Interviewer: How does a small protein cover a surface where greasy methionines and phenylalanines lie among charged lysines and glutamates? That is the problem at this site on UbiE, the ubiquinone/menaquinone biosynthesis C-methylase from Bacteroidota.

The target sequence is: MEELSPEDLKAIESQLGCPSGAKGIEMASLMHETNFGMTKCAIDALALKSNEQVLELGHGNCAHLPYLLGKAEALVYTGLEISETMSSEAKQKNQSHAEAKKATFGLYNGTDIPFEGNTFRKVFTVNTLYFWAEPAKLLNEIHRVMKPEGILTIVFAKKSFMKNLPFVGDKFTLYSPEDLSQLVATSAFNSVDITEHTEQVKSKSGELVERQFCLAKLIKA

The starting minibinder, 66 residues long, is: SIMTIEEYYEVVAELSDIFRAYGEGAKKFNEDIEKVSARFPEPQDQYFLQKILLVLAFLFQDPLLQ

Folding the sequences together gives this model.
């Protein structure tokens, strides 16, 4: 997993001169760590093989890129994000892989995927489902850009969990496994295999907390 | 203009403090989040803020639910 160099950290510390910037960097690292189990599950379920092209939608800072690239030889990664700030941060954190042409980062509008059909062997997305403005259209776009027999994985927290979070409101669309199956049935994928997972994560207090999430696996025929 | 990378790290720190203070009540929590949100009105920043809030909710889950 690639982090900022000692020289980069020292430069940031000198420029900021304040604890809130350093605290933000520390908290962003903890955010990555708490999300990483779901990301690993999405990646592992792809069963990545050598020389495959992989698309990720909504990759955040993409601190998980070294894990993904380590799964097989000669993987080529493409990440698409809606936020230019997030895309820029991901490029910065993964500069060596981008310079080696192992990874490319770009923008999309959340619905239209700017690639030709039959481009990617594998596609995954983690914790983006709630923000899909046009869910059926995006699913059909993912299907279009996937190669036949390719795998799509979607990891998400189910509705029964999400509705208990303190800020969840109108900007989130929540899904049960049944809701997602119904959506997929209207798409070019037609069917989906959804499994529920439980992970143990360490809270900030040091206690282990159970976290539940769903893994949806879709295959292009 | 969109959020800079420096502003992103400052926002993460600010929102983390708001989550840490959740025990002061849901009204204050929501008001403080709205103050941060109002500083970044661009649609892509609003999307970005929602993603940050989601992951912070996962990170602070045990304090908010215990």
């Amino acid at each position: 997993m690639e982090e900022l160099s000692p020289e980069d950290l020292k430069a940031i510390e000198s420029q900021l001169g304040c604890p809130s910037g350093a605290k933000g960097i520390e908290m962003a690292s903890l955010m990555h760590e708490t999300n990483f189990g779901m990301t690993k599950c999405a990646i592992d379920a792809l069963a990545l093989k050598s020389n495959e092209q992989v698309l990720e939608l909504g990759h955040g800072n993409c601190a998980h890129l070294p894990y993904l690239l380590g799964k097989a030889e000669a993987l080529v990664y493409t990440g698409l994000e809606i936020s230019e700030t997030m895309s820029s941060e991901a490029k910065q954190k993964n500069q060596s892989h981008a310079e080696a042409k192992k990874a490319t980062f770009g923008l999309y509008n959340g619905t239209d995927i700017p690639f030709e059909g039959n481009t990617f062997r594998k596609v995954f997305t983690v914790n983006t489902l709630y923000f899909w403005a046009e869910p059926a259209k995006l699913l059909n776009e993912i299907h279009r850009v996937m190669k036949p027999e390719g795998i799509l994985t979607i990891v998400f927290a189910k509705k029964s969990f999400m509705k208990n979070l303190p800020f969840v409101g109108d900007k989130f669309t929540l899904y049960s496994p049944e809701d997602l199956s119904q959506l997929v049935a209207t798409s070019a994928f037609n069917s989906v295999d959804i499994t529920e997972h439980t992970e143990q994560v360490k809270s900030k207090s040091g206690e282990l907390v159970e976290r539940q999430f769903c893994l949806a696996k879709l295959i292009k025929a | 203009s969109i959020m800079t990378i420096e502003e992103y790290y400052e926002v993460v720190a600010e929102l983390s403090d708001i989550f840490r203070a959740y025990g002061e009540g849901a009204k204050k929590f929501n008001e403080d989040i709205e103050k941060v949100s109002a500083r970044f009105p661009e649609p892509q920043d609003q999307y970005f803020l929602q993603k940050i809030l989601l992951v912070l909710a996962f990170l602070f889950q045990d304090p908010l639910l215990q």

Designer: It has to bury the nonpolar side chains while leaving the charges access to water or a partner. Every structure and binding outcome here is a computed prediction, not a measurement. Each round is compared with the working design, meaning the best one so far.

Interviewer: What does Y9R, in the binder's first helix, do?

Designer: It is predicted to weaken binding greatly. Binder Tyr9 rests against target Gly24, Ile25 and Ala28 and hydrogen-bonds to Glu89. Arginine could in principle pair with that glutamate, but this variant cannot be placed reliably on the target. I infer that the ring's packing matters, and Tyr9 stays.

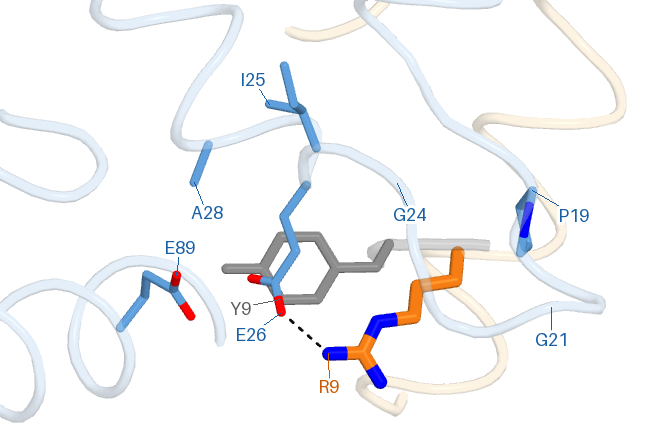
Y9R is shown with the old side chain in gray, the new one in orange, and target residues including Gly24, Ile25, Ala28 and Glu89 in blue. In every panel, a dashed line is a polar contact in that particular model; the discussion ignores those that don't recur across predictions.

Interviewer: What about I2Y+V12Y, in the opening loop and first helix?

Designer: The pair scores far below the working design and is dropped. Binder Ile2 touches target Glu84, while binder Val12 fits against target Gly24, Met27 and Met31. With both tyrosines there is no trustworthy arrangement to inspect. Crowding at position 12 is plausible, but neither substitution is tested alone.

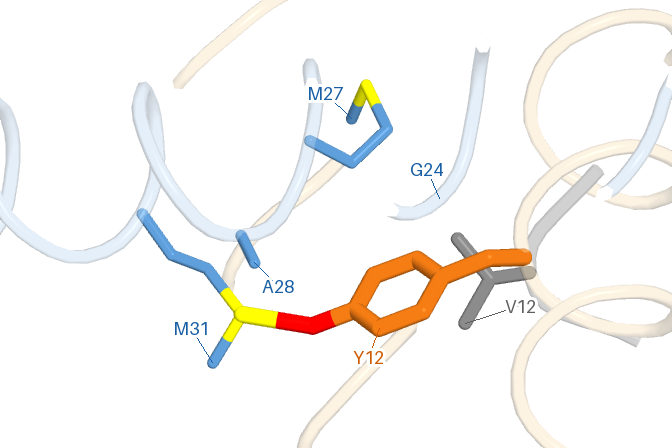
V12Y is shown beside target Gly24, Met27, Ala28 and Met31.

Interviewer: And F19V, farther along that helix?

Designer: Predicted binding is essentially unchanged. Valine still reaches target Phe167, as phenylalanine does, so that contact seems not to require a ring. Elsewhere, binder Val55 gains target Asn35 and binder Phe29 loses target Pro166. Phe19 is retained.

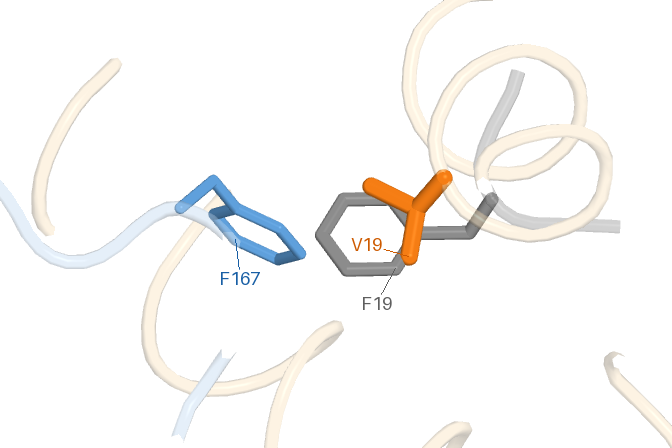
F19V is shown with target Phe167.

Interviewer: How does F58E fare in the third helix?

Designer: That variant is predicted to bind more weakly. Binder Phe58 sits among target Met38, Asn127, Ala157, Phe161 and Arg211. Glutamate forms a salt bridge with the arginine but gives up the ring's packing, and binder Gln61 also loses target Phe161. A charge pair probably cannot repay leaving this largely nonpolar pocket unfilled, so the phenylalanine remains.

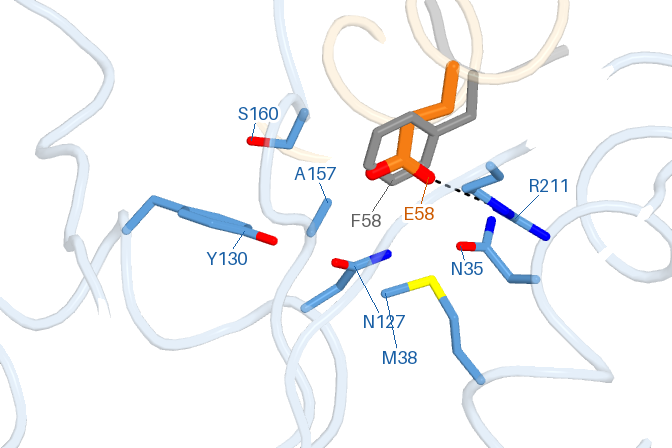
F58E appears among target Met38, Asn127, Ala157 and Arg211.

Interviewer: What happens next door with A57F?

Designer: Predicted binding is reduced, so Ala57 stays. The alanine touches target Leu165 and Phe167, and phenylalanine adds Phe161 and Pro166. However, binder Leu54 loses target Phe131, and binder Phe58 loses target Ala157. The larger ring may make its own contacts at the expense of its neighbours' fit.

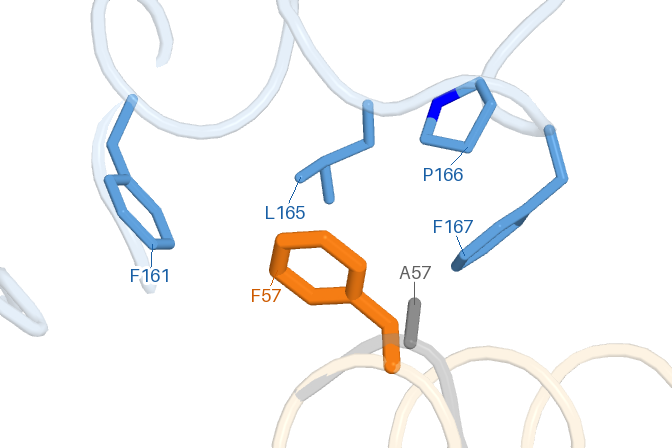
A57F is shown with target Phe161, Leu165, Pro166 and Phe167.

Interviewer: And F48L, earlier in the third helix?

Designer: It scores far above the working design and takes its place. Binder Phe48 lies against target Ser83, Thr85 and Met86, and leucine keeps the latter two. The contacts alone don't explain so large a gain. Perhaps a smaller nonpolar side chain lets the helix settle more comfortably.

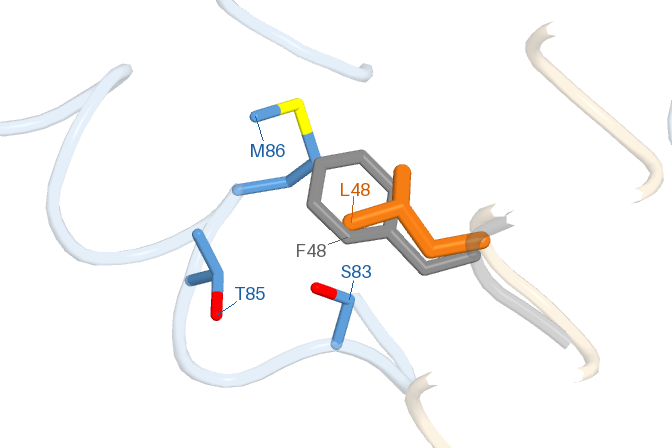
F48L is shown beside target Ser83, Thr85 and Met86.

Interviewer: With Leu48 in place, what does Q50R do in the same helix?

Designer: It is predicted to strengthen binding and is carried forward. In the working design, binder Gln50 meets target Phe131 and Phe172. Arginine keeps both and also lies along target Lys171. Since those two side chains are positive, the benefit more likely comes from reach and packing than from charge. Elsewhere, binder Leu64 gains target Pro166, although binder Leu54 loses target Phe131 and binder Phe58 loses its backbone hydrogen bond to target Arg211.

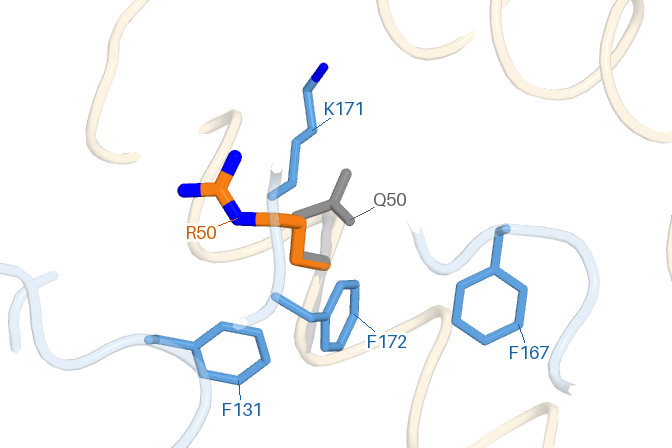
Q50R appears with target Phe131, Phe167, Lys171 and Phe172.

Interviewer: What comes of R20E+P63E, in the first and third helices?

Designer: Predicted binding is improved, and both join the working design. Binder Arg20 holds a positive charge near target Lys23 and Lys204, whereas glutamate forms salt bridges with both. Binder Pro63 has no steady contact, and its replacement only grazes target Ser205. Binder Phe58 and Gln61 also regain hydrogen bonds to target Arg211. Turning repulsion into attraction is an appealing explanation, but this round cannot separate the two substitutions.

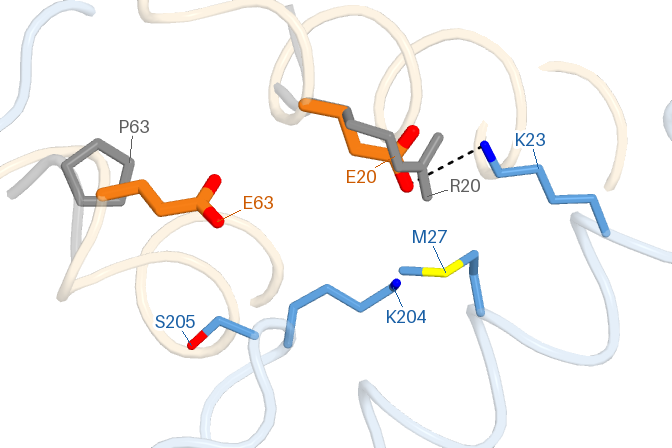
R20E+P63E is shown with target Lys23, Met27, Lys204 and Ser205.

Interviewer: How about A13E in the first helix?

Designer: It scores about level with the working design and is not kept. Binder Ala13 touches target Ser20 and Lys23. Glutamate retains only the lysine contact and forms no salt bridge, a reminder that neighbouring opposite charges need not pair.

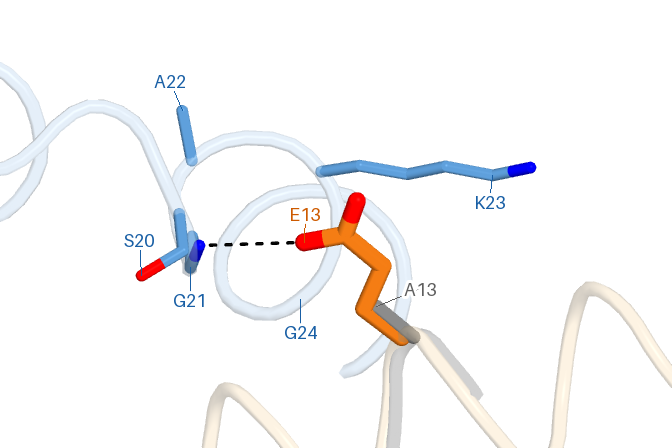
A13E is shown beside target Ser20 through Gly24.

Interviewer: And Y47L in the third helix?

Designer: There is no clear change in predicted binding. Binder Tyr47 lies against target Ile82, Ser83 and Phe131. Leucine loses the serine but keeps both nonpolar partners, which may be what counts here. Tyr47 stays.

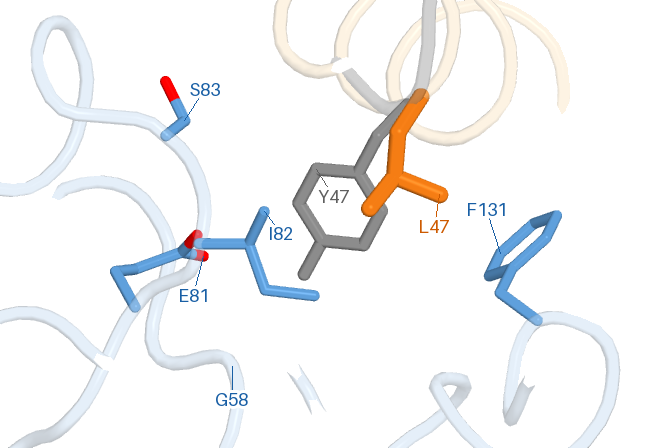
Y47L appears near target Ile82, Ser83 and Phe131.

Interviewer: What does S16A do in the first helix?

Designer: Predicted binding holds steady, and Ser16 remains. Either side chain rests on target Met27, suggesting that the hydroxyl adds little.

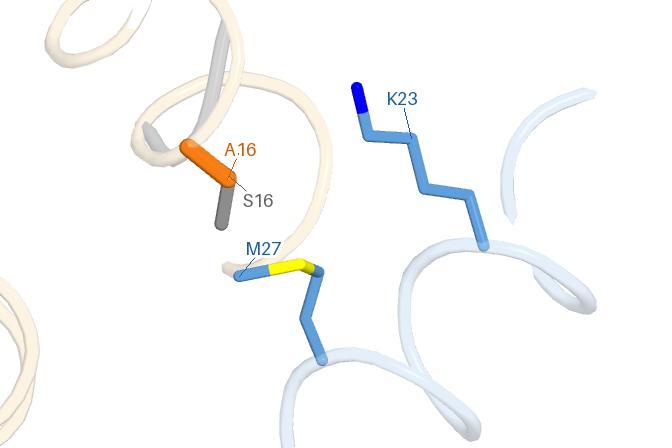
S16A is shown with target Lys23 and Met27.

Interviewer: What about I5K+K51I, in the first and third helices?

Designer: Together they leave predicted binding about the same, and neither is adopted. Binder Ile5 touches target Thr85 and Glu89, while lysine there makes a salt bridge to target Glu89 and a hydrogen bond to Gln92. Replacing binder Lys51 removes a salt bridge to target Glu81 but preserves contact with Phe131. A gain may offset a loss, or both may matter little.

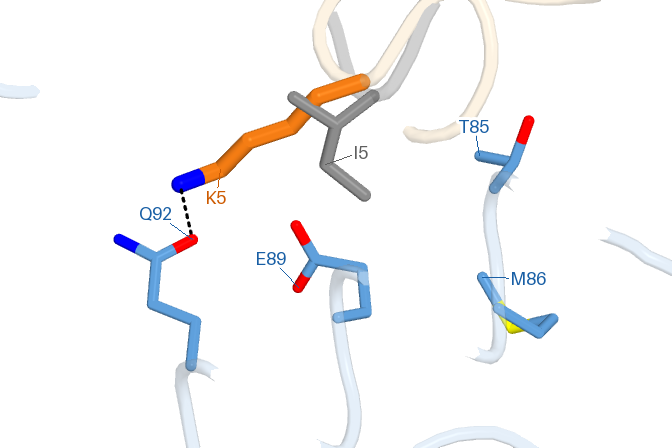
I5K is shown beside target Thr85, Met86, Glu89 and Gln92.

Interviewer: And L65M, in the binder's tail?

Designer: The variant is predicted to bind about as tightly. Binder Leu65 contacts target Phe161, Asn164 and Leu165, and methionine keeps the first two. One nonpolar side chain apparently stands in for another, and the leucine is retained.

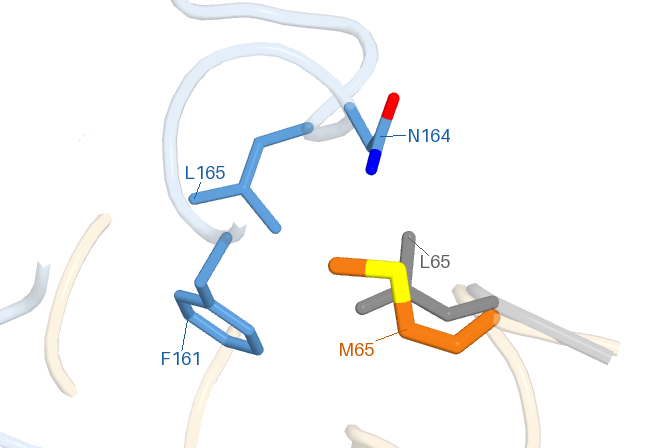
L65M appears with target Phe161, Asn164 and Leu165.

Interviewer: How does E6F+F60Y fare, in the first and third helices?

Designer: It scores roughly even, so the working design stands. Binder Glu6 has no steady partner at this stage, and phenylalanine there reaches target Gln15. Tyrosine lies against target Met27 and Lys204 just as binder Phe60 does. The added contact and hydroxyl bring no evident net benefit.

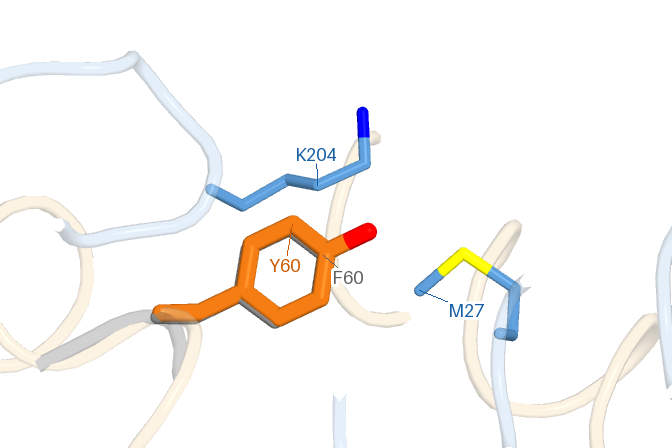
F60Y is shown with target Met27 and Lys204.

Interviewer: What happens with A13E+V55D, in those same helices?

Designer: Predicted binding is about unchanged, and the pair is set aside. This time binder Glu13 hydrogen-bonds to the backbone of target Gly21 while touching Lys23. Aspartate keeps binder Val55's contact with target Met31 and adds a hydrogen bond to Asn35. That polar partner may help accommodate the charge, though binder Ile52 loses target Met31 and binder Phe58 loses its hydrogen bond to target Arg211.

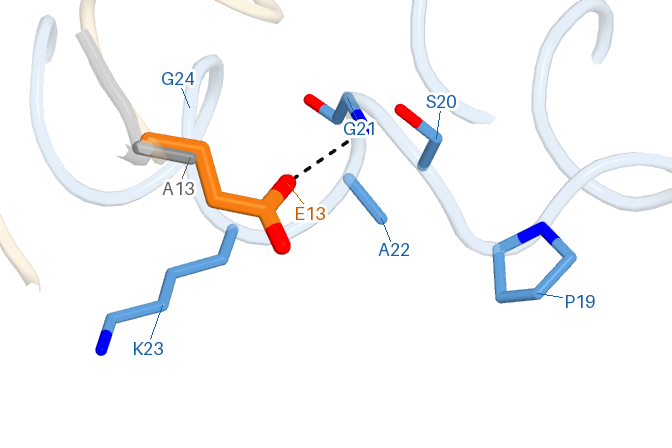
A13E is shown beside target Pro19 through Gly24.

Interviewer: And I33M, in the second helix?

Designer: It makes little difference to predicted binding, so Ile33 stays. The isoleucine only brushes target Phe167, and methionine has no lasting contact, so the position looks peripheral.

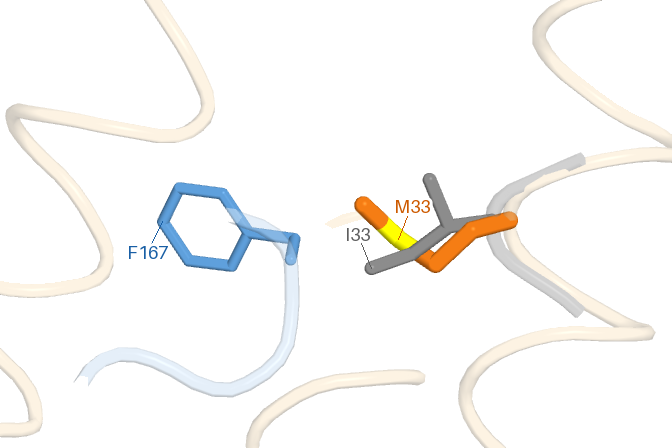
I33M appears with target Phe167.

Interviewer: Which design comes out best overall?

Designer: The one carrying R20E+F48L+Q50R+P63E. It is predicted to bind far more tightly than the start, and its interface is modelled with confidence.

Its sequence is: SIMTIEEYYEVVAELSDIFEAYGEGAKKFNEDIEKVSARFPEPQDQYLLRKILLVLAFLFQDELLQ

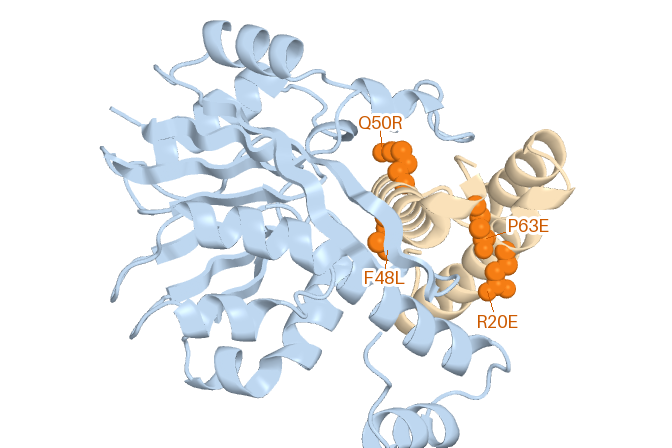
The whole final complex is shown with the target in pale blue, the binder in pale orange, and the side chains that differ from the start as orange spheres.

Interviewer: So what does this target want from a binder?

Designer: The predictions favor a largely nonpolar third helix, with binder Leu54 against target Tyr130 and Met162, binder Phe58 in the pocket by target Met38 and Phe161, and binder Ile52, Val55 and Leu56 around target Met31. The first helix adds Tyr9 and Val12 beside target Gly24. Size appears to matter: leucine is preferred to phenylalanine at binder position 48, and alanine to phenylalanine at 57.

Around that core, they favor arginine at binder position 50 and glutamates at 20 and 63, tested only as a pair, with Glu20 facing target Lys23 and Lys204. Binder positions 13, 16, 19, 33, 47 and 65 tolerate the single substitutions tried without gaining from them. The predictions argue against arginine at 9, glutamate at 58, and tyrosines at 2 and 12 together, and against assuming that a bulkier side chain with more contacts fits better.